A binder for this site on a helix-turn-helix domain-containing protein faced a mixed chemical problem. It had to cover a helical face of mostly small side chains, then follow the chain into a loop offering exposed backbone and an aromatic ring, with charged residues close by.

The target sequence was: MSAVTPREREIIGWMAAGKTAAEIGAILAISPITVTTHIANAKAKLGVFKETALVAEALRNGIIR

The starting antibody Fv was: VH: QVQLVQSGAEVKKPGSSVKVSCKASGGIISDLSISWVRQAPGQGLEWMGWISPGIVKKNYAQKFQGRVIITADESSNTAYMELNSLKSEDTAVYYCAKIDPVPNDPSGSSTTMFMGIWGQGTMVTVSS VL: DIVLTQTPLSLPVSLGDQASISCRSSQSLVDDDGNTQLHWYLQKPGQSPKLLIYKVSDRASGVPDRFSGSGSGTDFTLKISRVEAEDLGVYFCSQLSEGPRTTFGAGTKLELK

Structure prediction before any mutation:
């Protein structure tokens, strides 16, 4: 079982591609607040509080490639 | 909706160890971040440490480094906190708590976290 | 290491009084997004703590508007405009700013005179 949901993984992938929450929301057809809520959930699960740390932790743990 | 249910009260002698359990329901332990916090009688809250079982990552407060061991077992869906070399000042209620973000934060922030779901507490009494 | 200092440690009140509780941080709690990560919890007798206020002034779900938070920089205040019996308990300020490590103030016990 992955530490993050499929939507969280998808959003982290776009973060790693350099997209902002607004850009990700446009890509996924959801509000930017919904995007930042998913990012916050993933940060809480991985014990990180910065976006760069979230991406690095996700790469380190094979959550994204 | 996640719930955390802790093991029962314990009476321990100085120099011994205690292991408190924190069983999750309504969620899988490997999807959670769990902190351990204690409260001596009539005193404040003291953070002891944290675990993210899904990525096998943990941190301890410096005060407890070397005496505390925080673990999680996916098969039983349970987190544990073990405190060794107990002293009378370790008499306290021990809580597990889940780290939660603020849902749908209208500011757009993804960094606001708090302890949203708490276990009921486990009283540990250390006496001669 | 961040230290949160609460005053007073005990606050005796009558029902209907205004109450004010101070929390001072040893350093700024402003994050990279400009949000100040200072939170308040209430622990009622015999219960686990519950979130009351987050980010200085934002009330958690279900918290009555008689609770208000204010402050900036390192100085913060929680106010109760009219104390009710259900408000009695211990109030903690808290921060959770650099990962899961949490700092709590020592607590302020709100109790009847």
């Amino acid at each position: 079982m992955s530490a993050v949901t499929p939507r969280e993984r998808e959003i982290i992938g776009w973060m790693a591609a350099g997209k902002t929450a607004a850009e990700i929301g446009a890509i996924l057809a959801i509000s930017p607040i919904t995007v930042t809520t998913h990012i916050a959930n993933a940060k809480a699960k991985l014990g990180v509080f910065k976006e760069t740390a979230l991406v690095a932790e996700a790469l380190r743990n094979g959550i994204i490639r | 909706q996640v719930q955390l249910v802790q093991s029962g009260a314990e009476v321990k002698k100085p120099g011994s160890s205690v292991k408190v359990s924190c069983k999750a329901s309504g969620g899988i332990i490997s999807d959670l971040s769990i902190s351990w916090v204690r409260q001596a009688p009539g005193q404040g809250l003291e953070w002891m440490g944290w675990i993210s079982p899904g990525i096998v990552k943990k941190n301890y407060a410096q005060k407890f480094q070397g005496r505390v061991i925080i673990t999680a077992d996916e098969s039983s869906n349970t987190a544990y906190m073990e405190l060794n070399s107990l002293k009378s000042e370790d008499t306290a209620v021990y809580y597990c708590a889940k780290i939660d973000p603020v849902p749908n934060d209208p500011s757009g922030s993804s960094t606001t976290m708090f302890m949203g779901i708490w276990g009921q507490g486990t009283m540990v009494t250390v006496s001669s | 290491d961040i230290v949160l200092t609460q005053t007073p440690l005990s606050l005796p009140v009558s029902l209907g009084d205004q109450a004010s509780i101070s929390c001072r941080s040893s350093q700024s709690l402003v994050d990279d997004d400009g949000n100040t990560q200072l939170h308040w919890y209430l622990q009622k007798p015999g219960q686990s703590p519950k979130l009351l206020i987050y980010k200085v002034s934002d009330r958690a779900s279900g918290v009555p508007d008689r609770f208000s938070g204010s402050g900036s920089g390192t100085d913060f205040t929680l106010k109760i405009s009219r104390v009710e019996a259900e408000d009695l308990g211990v109030y903690f300020c808290s921060q959770l700013s650099e990962g899961p490590r949490t700092t709590f103030g020592a607590g302020t016990k709100l109790e009847l005179k």

Residues were numbered sequentially along each chain, rather than by an antibody convention. All structures and changes in binding were computed, not measured.

At the outset, heavy-chain CDR-H3 lay along the target helix from T36 to A44, while light-chain CDR-L3 met the target loop at G47 and F49. Heavy-chain K57 and light-chain D32 formed salt bridges with target E57 and K50, respectively. Each trial modified the best design so far, the incumbent.

## Trial 1: CDR-H3 and CDR-L3

With heavy-chain P106S and light-chain G99Y, the predicted grip on the target tightened. Light-chain G99 had only grazed target G47 and F49, whereas tyrosine packed against A44, G47, V48 and F49 and hydrogen-bonded to the A44 backbone. Heavy-chain 106 remained peripheral, shifting from target I33 toward A21, P32 and T36. Filling the space beside glycine plausibly outweighed some packing lost elsewhere, although neither mutation was isolated. Both were carried forward.

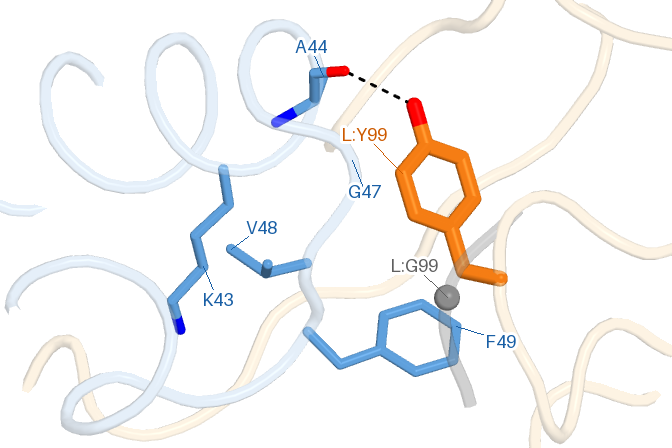
Light-chain G99Y beside target A44, G47, V48 and F49, with the old side chain gray, the new one orange and target residues blue. In every panel, a dashed line is a polar contact in that particular model; the text follows the consensus of the predictions, so the two can differ.

## Trial 2: CDR-H2 and CDR-H3

Given heavy-chain S52L/P103L, the binder was predicted to bind far less strongly. Heavy-chain S52 had hydrogen-bonded to the backbone of target K45, and heavy-chain P103 had rested on target T36 and A40. The variant could not be placed with confidence, so its contacts were unknown. Leucine lacks serine's hydroxyl and proline's backbone constraint, and either loss could have mattered. The incumbent stood.

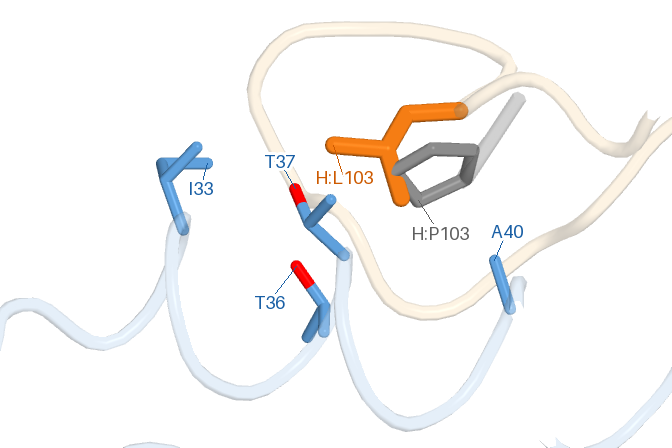
Heavy-chain P103L with target I33, T36, T37 and A40.

## Trial 3: CDR-H1 and CDR-H3

In binding terms, the heavy-chain S30K/P103I variant was predicted to be impaired. Lysine, like the serine before it, merely brushed the target's N-terminus. Isoleucine kept the contact with target T36 but lost A40, suggesting that a branched side chain fitted this helical face less well than proline's compact ring. Neither mutation was kept.

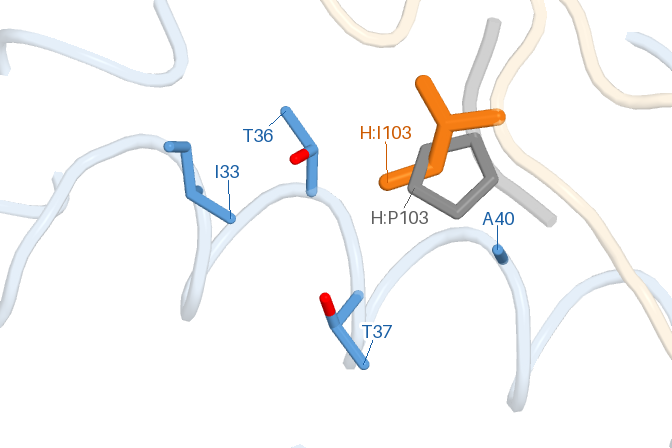
Heavy-chain P103I with target I33, T36, T37 and A40.

## Trial 4: CDR-H3 and CDR-L3

For heavy-chain P101S with light-chain Y99F, the prediction was reduced binding. Serine exchanged proline's packing on target N41 and A44 for hydrogen bonds to the A40 and N41 backbone. Phenylalanine, lacking the hydroxyl, lost the bond to target A44 and packed only on G47 and F49. The salt bridge to target K50 also disappeared. The new polar contacts apparently failed to repay these losses, and the pair was discarded.

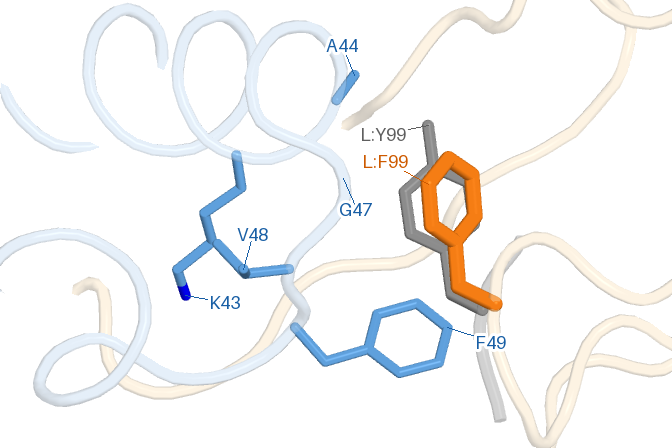
Light-chain Y99F with target K43, A44, G47, V48 and F49.

## Trial 5: CDR-L3

With light-chain P100L alone, predicted affinity increased. Proline had scarcely reached target G47, but leucine packed against it, as a larger nonpolar group can where glycine leaves backbone exposed.

The surroundings also rearranged. Backbone-to-backbone hydrogen bonds formed from light-chain Y99 to target G47, heavy-chain T111 to target F49, and heavy-chain S109 to target E51. Y99 gave up its bond to target A44 and now engaged E57. Removing proline may have let the loops settle more closely, despite a few other lost contacts. This variant became the incumbent.

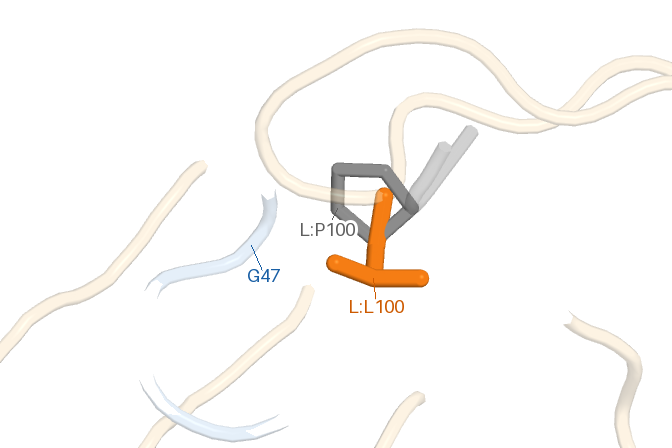
Light-chain P100L beside target G47.

## Trial 6: CDR-H3 and CDR-L3

The modelled grip loosened sharply with heavy-chain P103W and light-chain Y99L. Tryptophan retained target T36 but not A40. Leucine preserved the backbone bond to target G47, yet lost tyrosine's packing on G47 and E57 and its hydrogen bond to E57. The backbone bond from heavy-chain G108 to target K43 went too. Both sites probably suffered, and the incumbent remained.

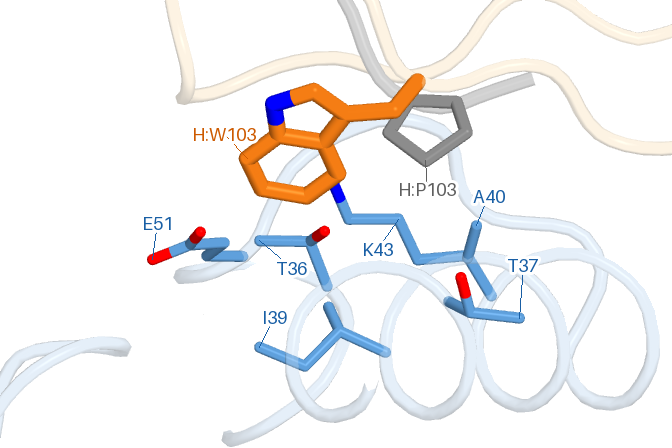
Heavy-chain P103W with target T36, T37, I39, A40, K43 and E51.

## Trial 7: CDR-H3 and CDR-L3

Carrying heavy-chain S107L and light-chain Y99H, the binder was expected to bind less strongly. Leucine packed on target T20, A21 and E51, improving on serine's glancing contacts. Histidine, however, lost E57 and hardly reached G47 on the target, while CDR-H3 lost hydrogen bonds to K43 and E51. The shorter ring seemed a poor substitute for tyrosine, although the leucine could also have displaced CDR-H3. Both mutations were dropped.

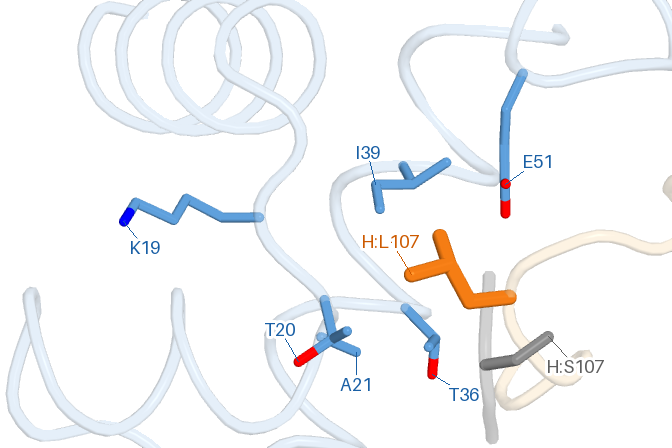
Heavy-chain S107L with target K19, T20, A21, T36, I39 and E51.

## Trial 8: CDR-H1 and CDR-H3

Predicted binding improved in the heavy-chain D31S/G108S variant. Position 31 traded a salt bridge with target K45 for a hydrogen bond to the S2 backbone. Position 108 lost its backbone bond to target K43 and made no lasting contact.

Heavy-chain S33, I55 and P101 gained packing on target K45, N61 and N41, respectively, while heavy-chain P103 lifted off T36 and A40. Exposed salt bridges can contribute little, but this mixed exchange did not clearly explain the gain. Both mutations entered the incumbent.

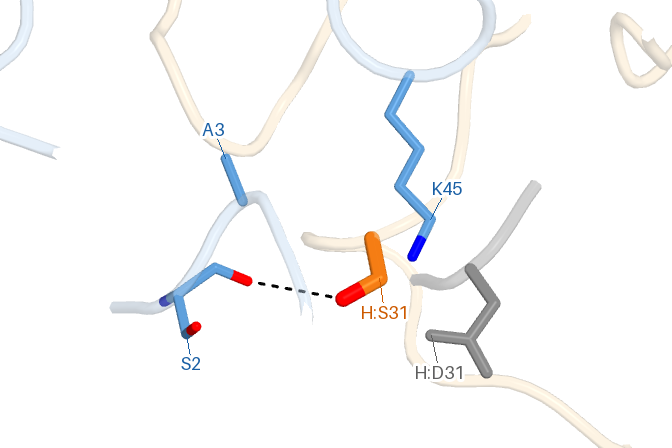
Heavy-chain D31S with target S2, A3 and K45.

## Trial 9: CDR-H2 and CDR-H3

Heavy-chain G54S/P103R was predicted to reduce binding. Serine skimmed more of the target than glycine had, around the N-terminus, K45 and L46, without packing firmly. Arginine only grazed target T37 and N41, replacing a proline that had no stable contact in this incumbent. Heavy-chain P101 lost target N41, though heavy-chain T111 gained packing on K43. Altered loop geometry was a possible cause, and the pair was rejected.

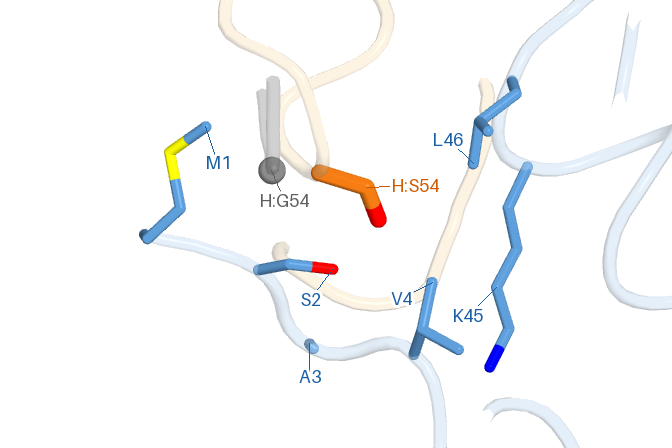
Heavy-chain G54S with target M1, S2, A3, V4, K45 and L46.

## Trial 10: CDR-H3

With heavy-chain S106D/T111V, computed affinity rose. Aspartate packed on target I33, where serine had only brushed T36, but it formed no salt bridge. Valine kept the contact with target A40 and replaced hydrogen bonds to K43 and F49 with packing on both.

Valine resembles threonine in shape, with a methyl for the hydroxyl, which plausibly suited the phenyl ring and lysine's aliphatic stem. Heavy-chain P103 also returned to target T36 and A40. The mutations were carried forward together, their separate contributions unresolved.

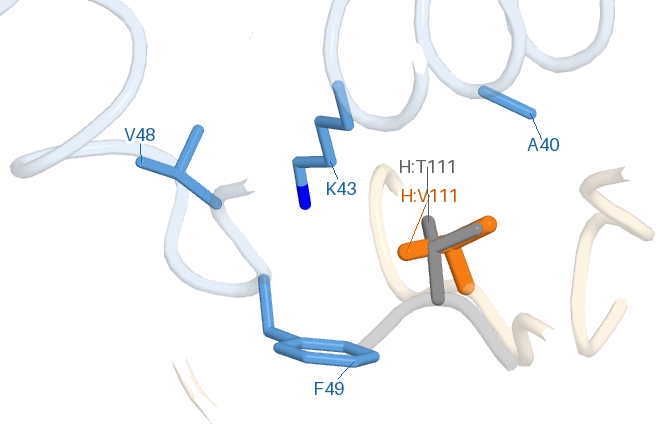
Heavy-chain T111V with target A40, K43, V48 and F49.

## Trial 11: CDR-H3 and CDR-L2

The predicted grip slackened with heavy-chain P103R and light-chain D58N. Arginine kept target T36 and A40 and added packing and a hydrogen bond at T37. However, heavy-chain P101 lost target A40 and N41, and heavy-chain D106 lost I33. Light-chain 58 stayed clear of the target throughout. Arginine's local gains may have cost its neighbours their fit, and the incumbent stood.

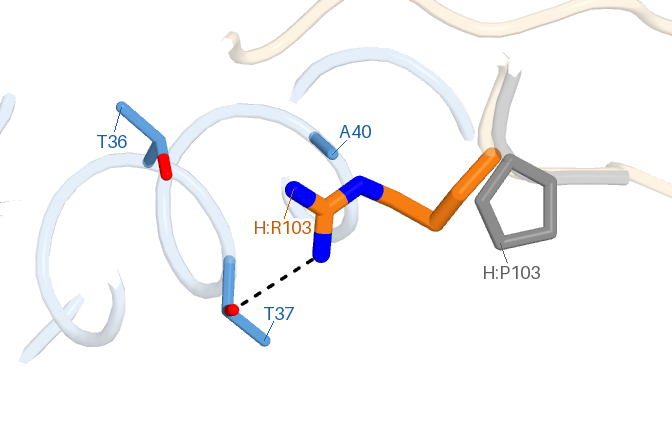
Heavy-chain P103R with target T36, T37 and A40, the old binder overlaid on the new pose.

## Trial 12: CDR-H1

With heavy-chain S30Y, the binder was predicted to hold the target less strongly. Tyrosine packed on target M1, just as serine had. Heavy-chain framework residue E74 lost its own contact with M1, and light-chain L96 lost target F49. The ring thus found no new partner and may have nudged the binder aside. Serine was retained.

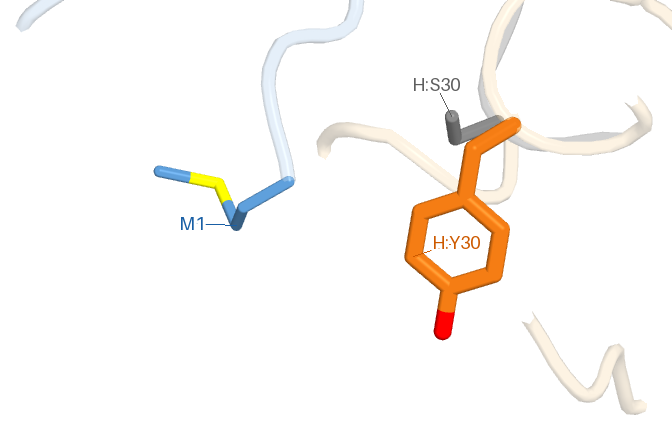
Heavy-chain S30Y beside target M1.

## Trial 13: CDR-H2 and CDR-H3

Applied to the newer incumbent, heavy-chain G54S/P103R again impaired predicted binding. Arginine hydrogen-bonded to target T36 and T37 but left A40, and serine made only fleeting contacts. Nearby in CDR-H2, heavy-chain I55 lost target N61 and heavy-chain K57 lost its salt bridge to E57. This suggested that the loop might depend on glycine's flexibility, although G54S was not isolated. Neither mutation was kept.

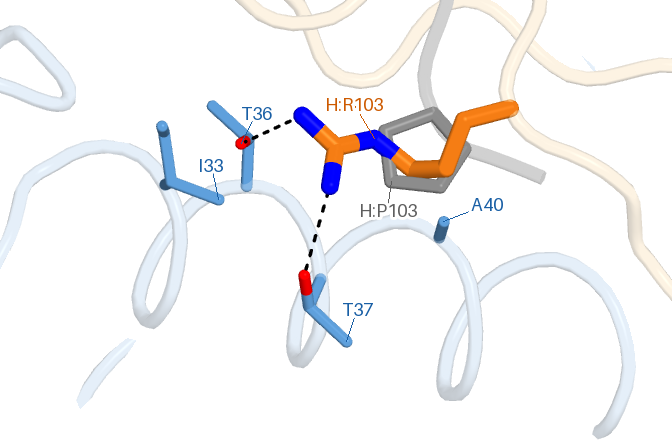
Heavy-chain P103R with target I33, T36, T37 and A40.

## Trial 14: CDR-H3 and CDR-L1

For heavy-chain P103R with light-chain V30E, the computed result was reduced binding. Light-chain 30 did not engage the target as either residue. Arginine again bonded to target T36 and T37 while giving up A40. Heavy-chain S33 lost its bond to the target A44 backbone, and CDR-H2 lost packing on E57 and N61. Arginine's recurring failure with different partners implicated it as a likely cause. The incumbent remained.

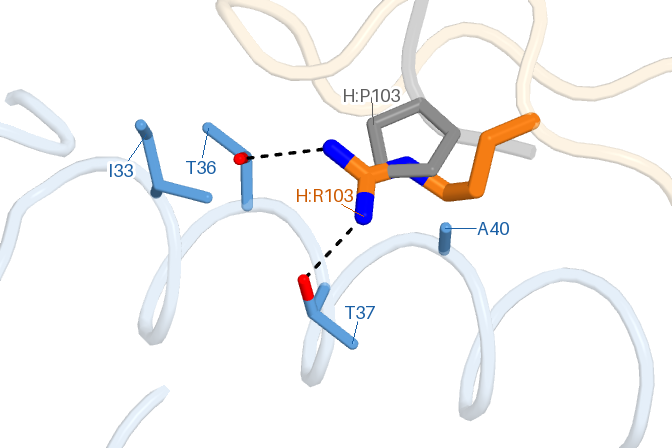
Heavy-chain P103R beside target I33, T36, T37 and A40.

## Trial 15: CDR-H2 and CDR-L1

With heavy-chain P53S and light-chain L38M, predicted affinity decreased. Neither position held a contact with the target before or after, yet heavy-chain K57 lost packing on target E57 and light-chain E98 lost V48. The effect was presumably indirect, through loop shape or internal packing. Both mutations were discarded.

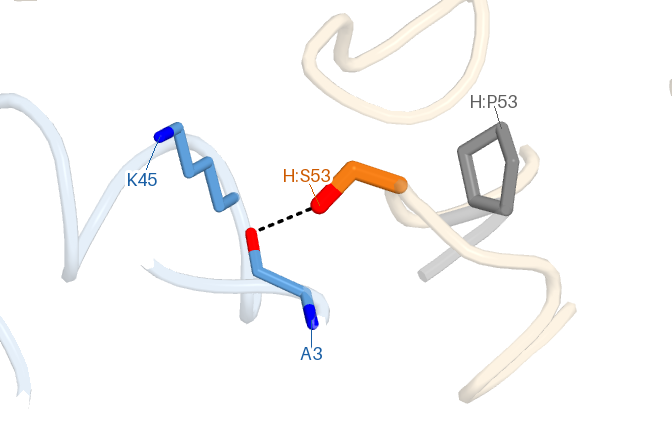
Heavy-chain P53S with target A3 and K45.

## The resulting design

The best design was the incumbent from trial 10, carrying heavy-chain D31S/P106D/G108S/T111V and light-chain G99Y/P100L. It was predicted to bind far better than the start, with a confidently modelled interface.

Its sequence was: VH: QVQLVQSGAEVKKPGSSVKVSCKASGGIISSLSISWVRQAPGQGLEWMGWISPGIVKKNYAQKFQGRVIITADESSNTAYMELNSLKSEDTAVYYCAKIDPVPNDDSSSSVTMFMGIWGQGTMVTVSS VL: DIVLTQTPLSLPVSLGDQASISCRSSQSLVDDDGNTQLHWYLQKPGQSPKLLIYKVSDRASGVPDRFSGSGSGTDFTLKISRVEAEDLGVYFCSQLSEYLRTTFGAGTKLELK

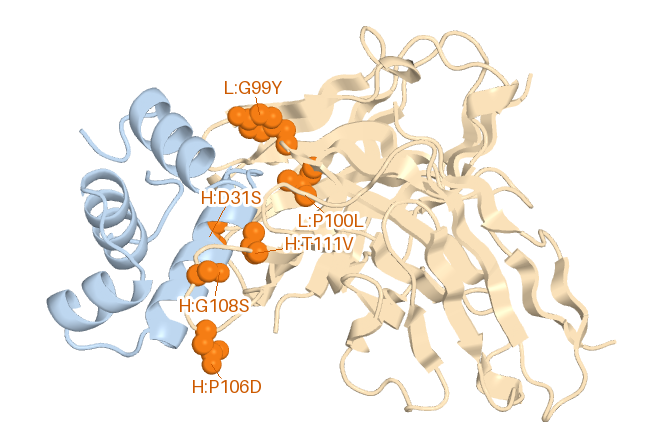
The final complex, with the target pale blue, the binder pale orange and side chains that differ from the start as orange spheres.

## What the target asked of a binder

The predictions favored close nonpolar cover of the target's helix and loop. Heavy-chain P101 and P103 provided compact rings around target A40, while heavy-chain V111 and M113 covered K43 and F49. Target G47 suited leucine at light-chain 100, the only gain isolated to one mutation. Light-chain 99 appeared to need tyrosine, combining a ring for packing with a hydroxyl able to reach target E57.

Small polar side chains supported this core, with heavy-chain S33 and S52 bonding to the target backbone at A44 and K45, and heavy-chain S109 to K43. Heavy-chain W50 and I55 covered target L46, and heavy-chain K57 and light-chain D32 paired with target E57 and K50.

The predictions disfavored bulk at heavy-chain 30, replacement of heavy-chain P103 or light-chain Y99, and changes at heavy-chain 52 to 54, although most of this evidence came from paired mutations. Added hydrogen bonds were not favored where they came at the expense of neighbouring packing.